Designing a minibinder against an MXAN-0049 immunity domain

The target is an Immunity MXAN-0049 protein domain-containing protein from Rhodobacterales, possibly just one domain of it.

Target sequence: MVWAVYEPSTFGICFPQGEYVGYEEQLQTYYDTEMSDADKQALGMQDRLNSYELGRKFTKVLGPLKEMECPKVFKLKKTPKKLGAMIGPSLPLVSETLKHIIETLEPGVHQFWPIAIELPRNKTWPEQYYGLRIATFLDSFRREQSKEGAWQPLGKLFYSSDTRANAKGLAFAKDVIAGKHLWREVALVQPQICMSDELQQAVADQELYLPKHYPATEV

Starting binder, 89 residues: RSVEEIIAKGKMSKRQQKFARAFVEFLRKNLPDLSDELLREIVTALIPLLRRVNSDKDMEEVILDTADGYDLDIDSSELLEYLKKKINE

The target's site includes a strand-and-loop stretch from Leu154 to Tyr159, a helix bearing Tyr52, and nearby loops. The binder meets it mainly with helices 3, 4 and 5. All structures and binding outcomes here are computed, not measured. Each round mutates the current lead, the best design so far.

1. Is L49K+Y70H a predicted upgrade? No, a steep downgrade. In the starting design, binder Leu49 on helix 3 rests against the target's Leu154 and Tyr159, while Tyr70 on helix 4 covers Leu154 and hydrogen-bonds to the Gly155 backbone. The variant has no reliable bound structure. A charge and a smaller, polar ring probably suit this greasy patch poorly, though their effects cannot be separated.

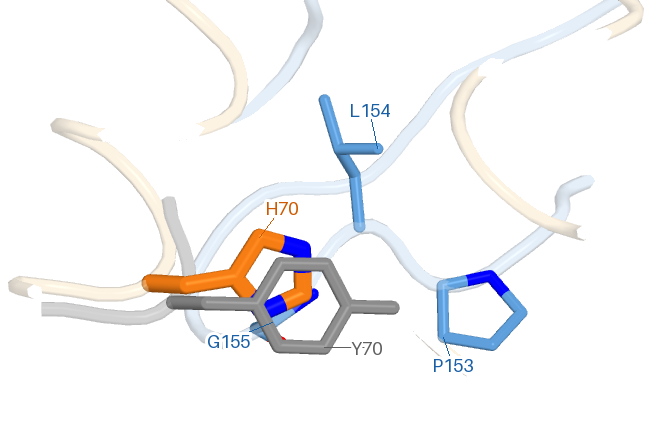
Y70H laid onto the earlier design's pose near Pro153, Leu154 and Gly155, with the old side chain gray, the new one orange and target residues blue. In every panel, a dashed line is a polar contact in that particular model; the description keeps to bonds found in a majority of the models.

2. Is binding predicted to be tighter or looser after E61Q? Tighter. On binder helix 4, Glu61 hydrogen-bonds to the target's Ser90, whereas Gln61 lies against the target's Tyr52. A neutral amide may be easier than a charged carboxylate to shield from water beside that ring. The variant becomes the current lead.

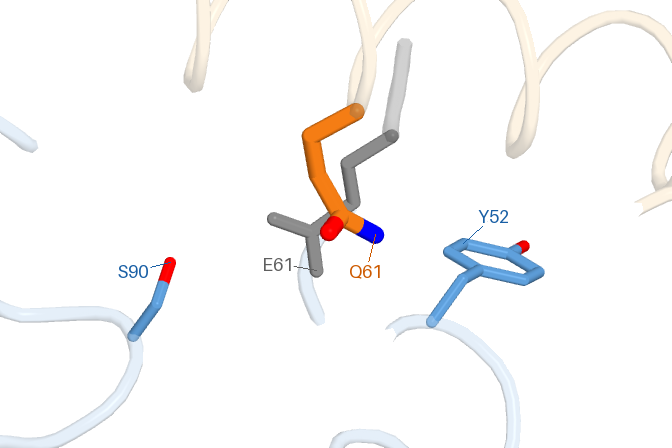
E61Q with the target's Tyr52 and Ser90.

3. Suppose we need a binder at least as good as the current lead. Does A45L clear that bar? No, it is predicted to fall short. Ala45, on binder helix 3, only grazes the target's Pro153, Leu154 and Tyr159. Leucine reaches the target's Gln152, adding packing and a backbone hydrogen bond. These gains do not explain the decline, but the extra bulk may disturb how the helix sits.

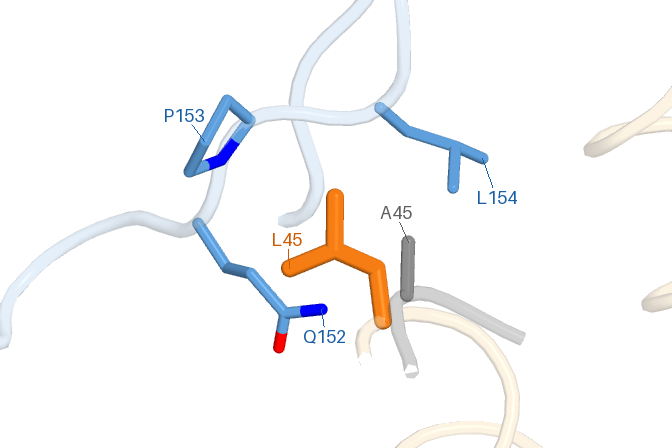
A45L with the target's Gln152, Pro153 and Leu154.

4. Is D68Q+Y70W an upgrade? No, it is modelled as a large downgrade. On binder helix 4, Asp68 forms salt bridges with the target's Arg56 and Lys156; glutamine manages only a hydrogen bond to Arg56. Trp70 covers the target's Leu154 and Gly155, as tyrosine does. Elsewhere, binder Arg52 gains a backbone hydrogen bond with target Ser9, and binder Asp65 loses its bond to target Tyr52. The lost charge, the bulkier ring or both could be responsible.

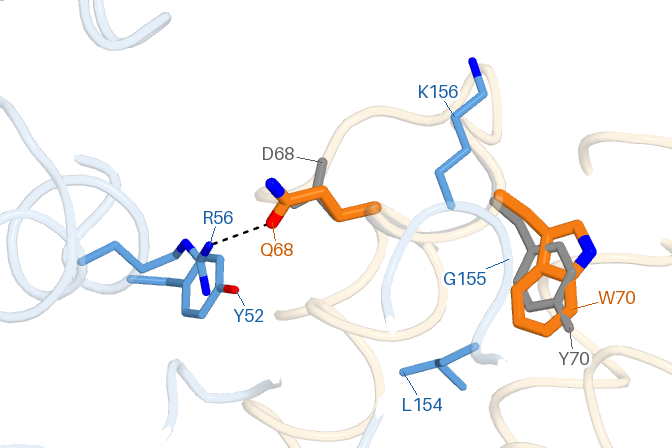
D68Q+Y70W with the target's Tyr52, Arg56, Leu154, Gly155 and Lys156.

5. Tighter or looser predicted binding after S76K? Neither, really. Lys76 on binder helix 5 keeps serine's contact with the target's Tyr52 but gives up hydrogen bonds to Asn50 and Glu53. Binder Gln61 and Asp65 also let go of Tyr52, and Asp68 loses its salt bridge to target Lys156. New packing, of binder Lys57 on target Pro89 and binder Asp65 on target Val189, may compensate. The current lead keeps Ser76.

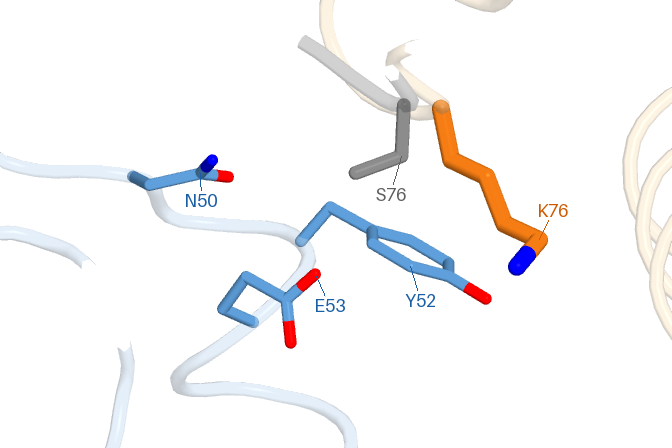
S76K with the target's Asn50, Tyr52 and Glu53.

6. Does A45F at least match the current lead? No, it is predicted to fall far short. A large ring replaces the binder's methyl group at the edge of the target's Pro153, Leu154 and Tyr159, and no dependable pose emerges. Together with the leucine result, this suggests little spare room at position 45.

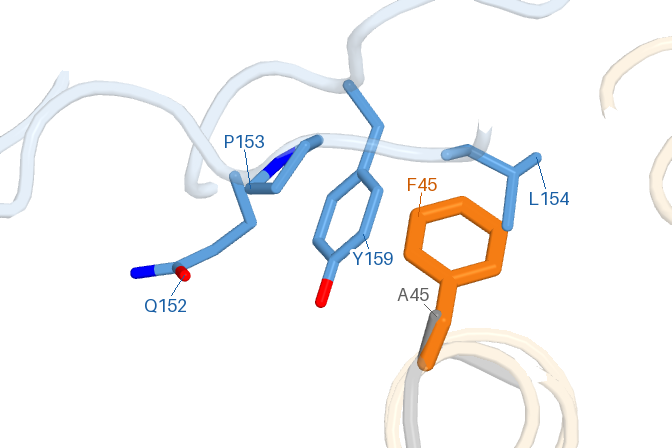
A45F laid onto the earlier design's pose near the target's Gln152, Pro153, Leu154 and Tyr159.

7. Is D71H+E81L a predicted upgrade? No, a severe downgrade. Asp71, in a binder loop, packs against the target's Lys156 and pairs with its charge, while Glu81 on helix 5 pairs with the target's Arg48. With these acids gone, the variant cannot be placed with confidence. Lost charge pairing is a plausible cause, but neither mutation is tested alone.

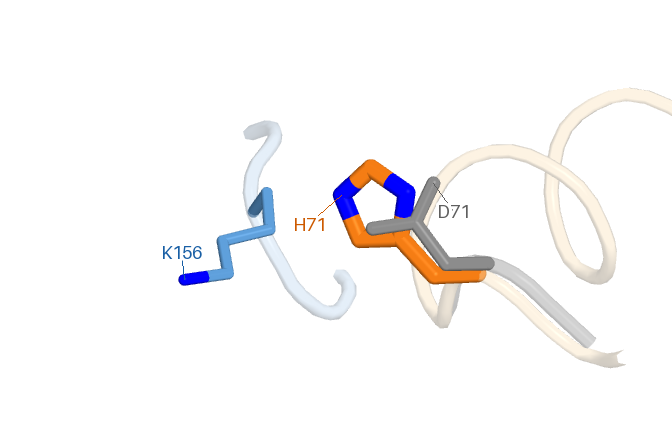
D71H with the target's Lys156.

8. Should we expect tighter or looser binding after A45T+L64I? Much looser. Binder Thr45 now presses on the target's Leu154, and Ile64 on helix 4 retains leucine's contact with the target's Tyr52. However, binder Pro48, Asn54 and Gln61 lose their hold on target Tyr159, Ser9 and Tyr52, respectively. Both new side chains branch close to the backbone, which is awkward in helices, so either might shift the binder's seating.

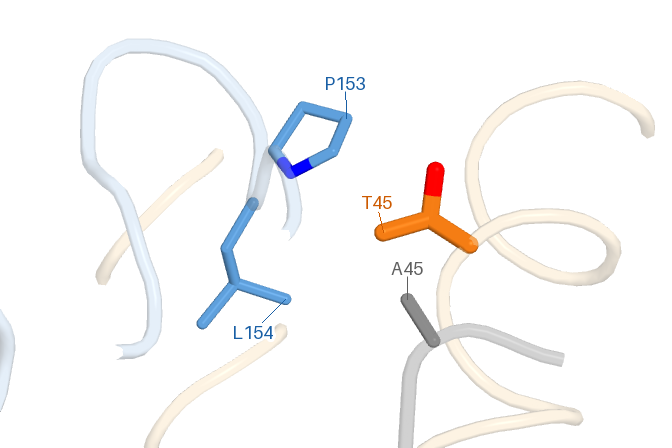
A45T with the target's Pro153 and Leu154.

9. Does L64F+S77N measure up to the current lead? Yes, and it is predicted to surpass it. Binder Phe64 takes over leucine's contact with the target's Tyr52, offering ring against ring. On helix 5, Asn77 trades serine's hydrogen bond to the target's Arg48 for packing there, and still touches Asn50. Binder Gln61 and Asp65 lose contact with Tyr52, yet the pair wins overall. This round cannot divide the credit, and both mutations join the current lead.

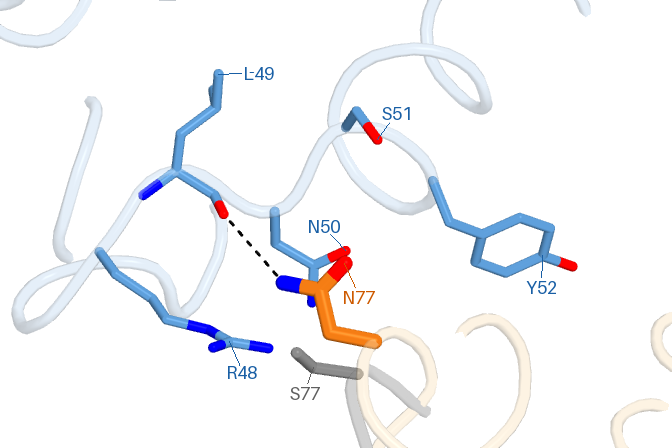
S77N with the target's Arg48, Leu49, Asn50, Ser51 and Tyr52.

10. Is T66V+G69A an upgrade? No, a predicted downgrade. On binder helix 4, Val66 meets the target's Leu154 just as threonine does. Ala69 preserves glycine's backbone-to-backbone hydrogen bond with the target's Lys156 and adds contact with Leu154 and Leu157. Meanwhile, binder Ser76 slips off target Tyr52. The added methyl may crowd a close approach, or threonine's hydroxyl may be missed.

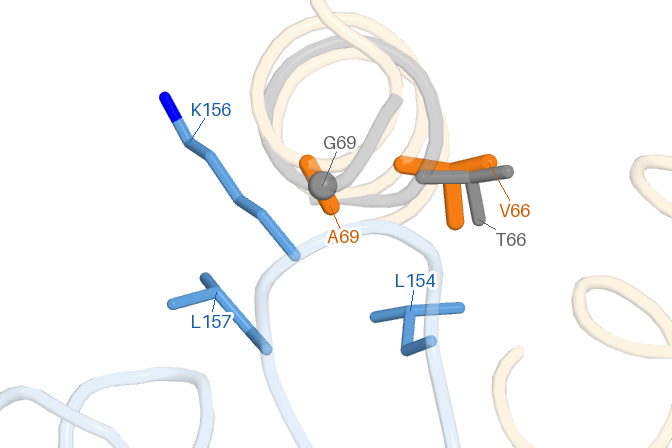
T66V+G69A with the target's Leu154, Lys156 and Leu157.

11. Tighter or looser modelled binding after S55T? Tighter. Ser55, in the binder loop between helices 3 and 4, makes no lasting contact with the target. Threonine nestles against the target's Phe11 and Phe15. Its extra methyl probably buries some of their nonpolar surface while the hydroxyl is retained. The current lead takes on Thr55.

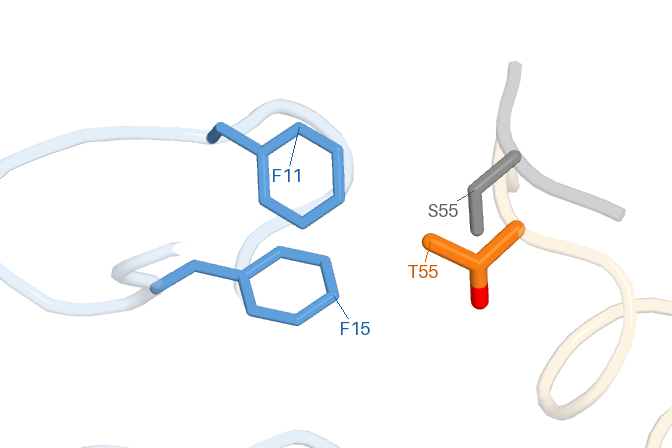
S55T with the target's Phe11 and Phe15.

12. We want nothing weaker than the current lead. Does D68R qualify? No, it falls short in the prediction. By now binder Asp68 only brushes the target's Arg56 and Lys60. Arginine brings a positive charge close to Arg56, and repulsion is the likely cost. Even a residue making little contact can be sensitive to the charges around it.

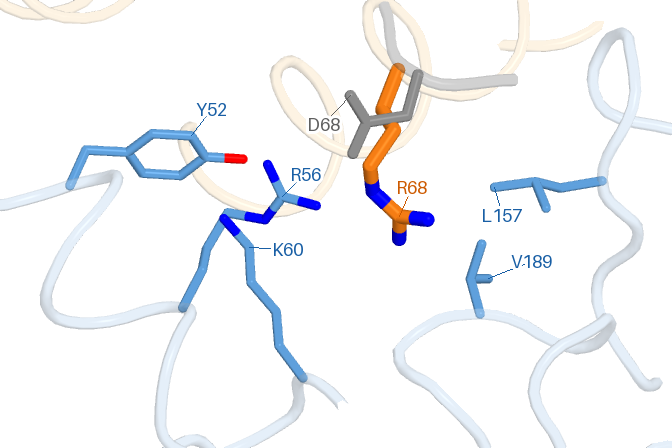
D68R with the target's Tyr52, Arg56, Lys60, Leu157 and Val189.

13. Is F64L a predicted upgrade? No, a downgrade. The restored leucine still touches the target's Tyr52, but binder Asp65 loses its packing against target Val189. Because Asn77 stays in place, this reversal isolates position 64 and shows that phenylalanine contributes in the current lead. Its broad ring may fit Tyr52 better and help position helix 4.

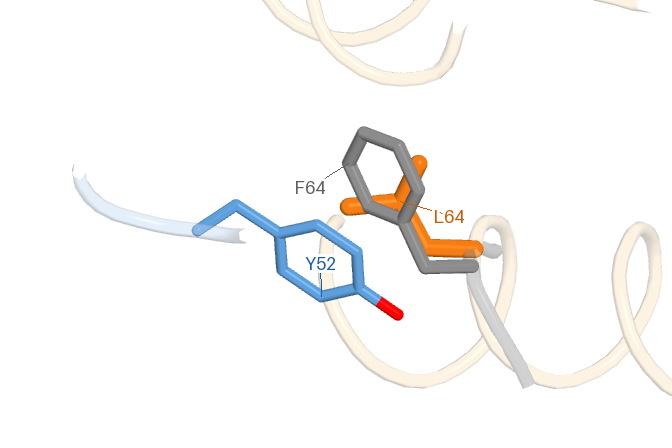
F64L with the target's Tyr52.

14. Is binding expected to be tighter or looser after Y70K? Far looser. Binder Tyr70 lies across the target's Leu154 and Gly155, and with lysine there no convincing complex is found. A flexible, charged chain is presumably a poor substitute for that flat ring. The histidine and tryptophan variants also fared badly, though each carried another mutation.

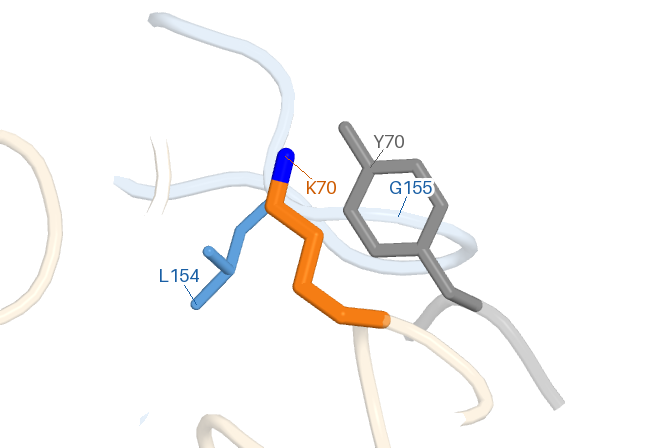
Y70K with the target's Leu154 and Gly155.

15. Does L49S+G69D reach the bar set by the current lead? No, it is predicted to miss by a wide margin. Serine removes most of the binder side chain that packs against the target's Leu154 and Tyr159. Aspartate adds bulk and charge where binder Gly69 bonds to the target's Lys156 backbone. The binding mode becomes uncertain, and either change could account for that.

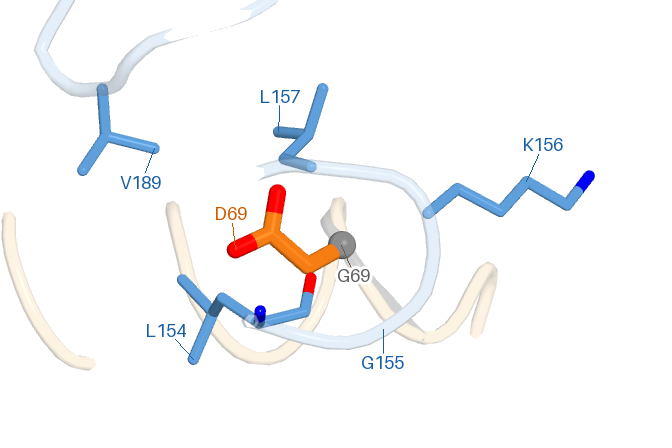
G69D laid onto the earlier design's pose near the target's Leu154, Gly155, Lys156, Leu157 and Val189.

16. Is T66I+D71E an upgrade? No, it is computed to be a major downgrade. Binder Ile66 stays on the target's Leu154, and Glu71 still touches the target's Lys156 but loses aspartate's salt bridge. Binder Asn54 replaces Thr55 against target Phe11, and binder Asp65 leaves target Val189. The longer acid may misplace its charge, or isoleucine may nudge the helix.

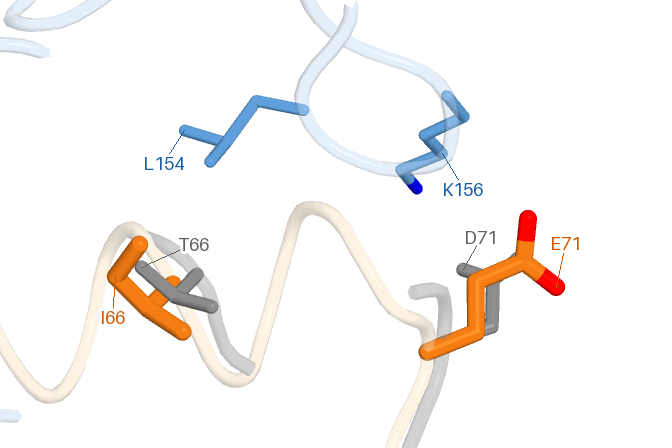
T66I+D71E with the target's Leu154 and Lys156.

17. Tighter or looser predicted binding after L80F? Looser. Leu80 on binder helix 5 only skims the target's Ser51 and Tyr52. Phenylalanine does pack against Tyr52, but binder Asn77 loses contact with target Arg48. The larger ring may gain its foothold by displacing part of the helix.

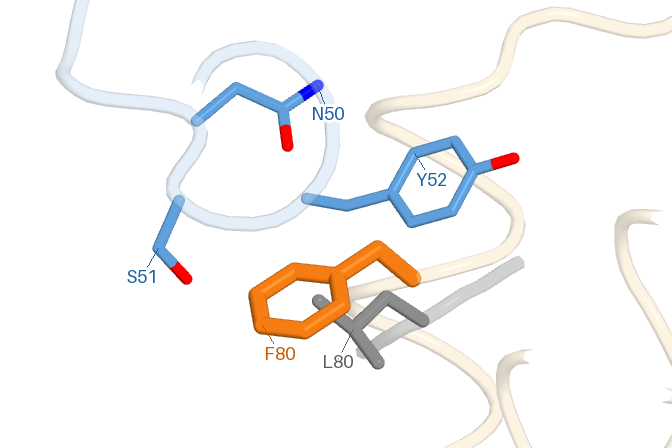
L80F with the target's Asn50, Ser51 and Tyr52.

The best design overall comes from round 11 and carries S55T+E61Q+L64F+S77N. It is predicted to bind far better than the start, with a confidently modelled interface.

Final binder: RSVEEIIAKGKMSKRQQKFARAFVEFLRKNLPDLSDELLREIVTALIPLLRRVNTDKDMEQVIFDTADGYDLDIDSNELLEYLKKKINE

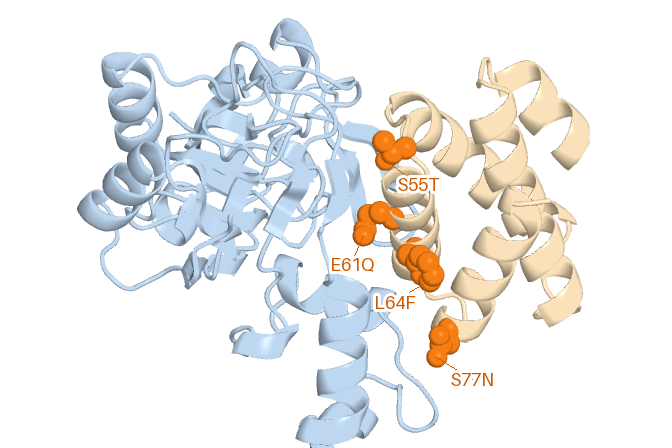
The whole final complex, with the target pale blue, the binder pale orange and side chains that differ from the start as orange spheres.

The predictions favor a binder that covers the target's Leu154, Gly155 and Tyr159 closely, here with Pro48, Leu49, Thr66 and the aromatic Tyr70. Beside them, they favor small residues: Ala45, and Gly69 with its backbone bond to target Lys156. They also favor a ring at binder position 64 against target Tyr52, threonine at 55 against target Phe11 and Phe15, and neutral glutamine over glutamate at 61.

Around these contacts, the preferred design pairs binder Asp71 with target Lys156 and binder Glu81 with target Arg48, while the polar Ser76 and Asn77 hydrogen-bond to target Asn50. The support for positions 49, 66, 69, 71, 77 and 81 comes only from paired mutations, so it is less certain.

The predictions disfavor extra bulk at binder positions 45 and 80, a positive charge at 68, lysine at 70, and variants that strip the acids or make position 49 polar. An added contact appears to help only when the rest of the interface can accommodate it.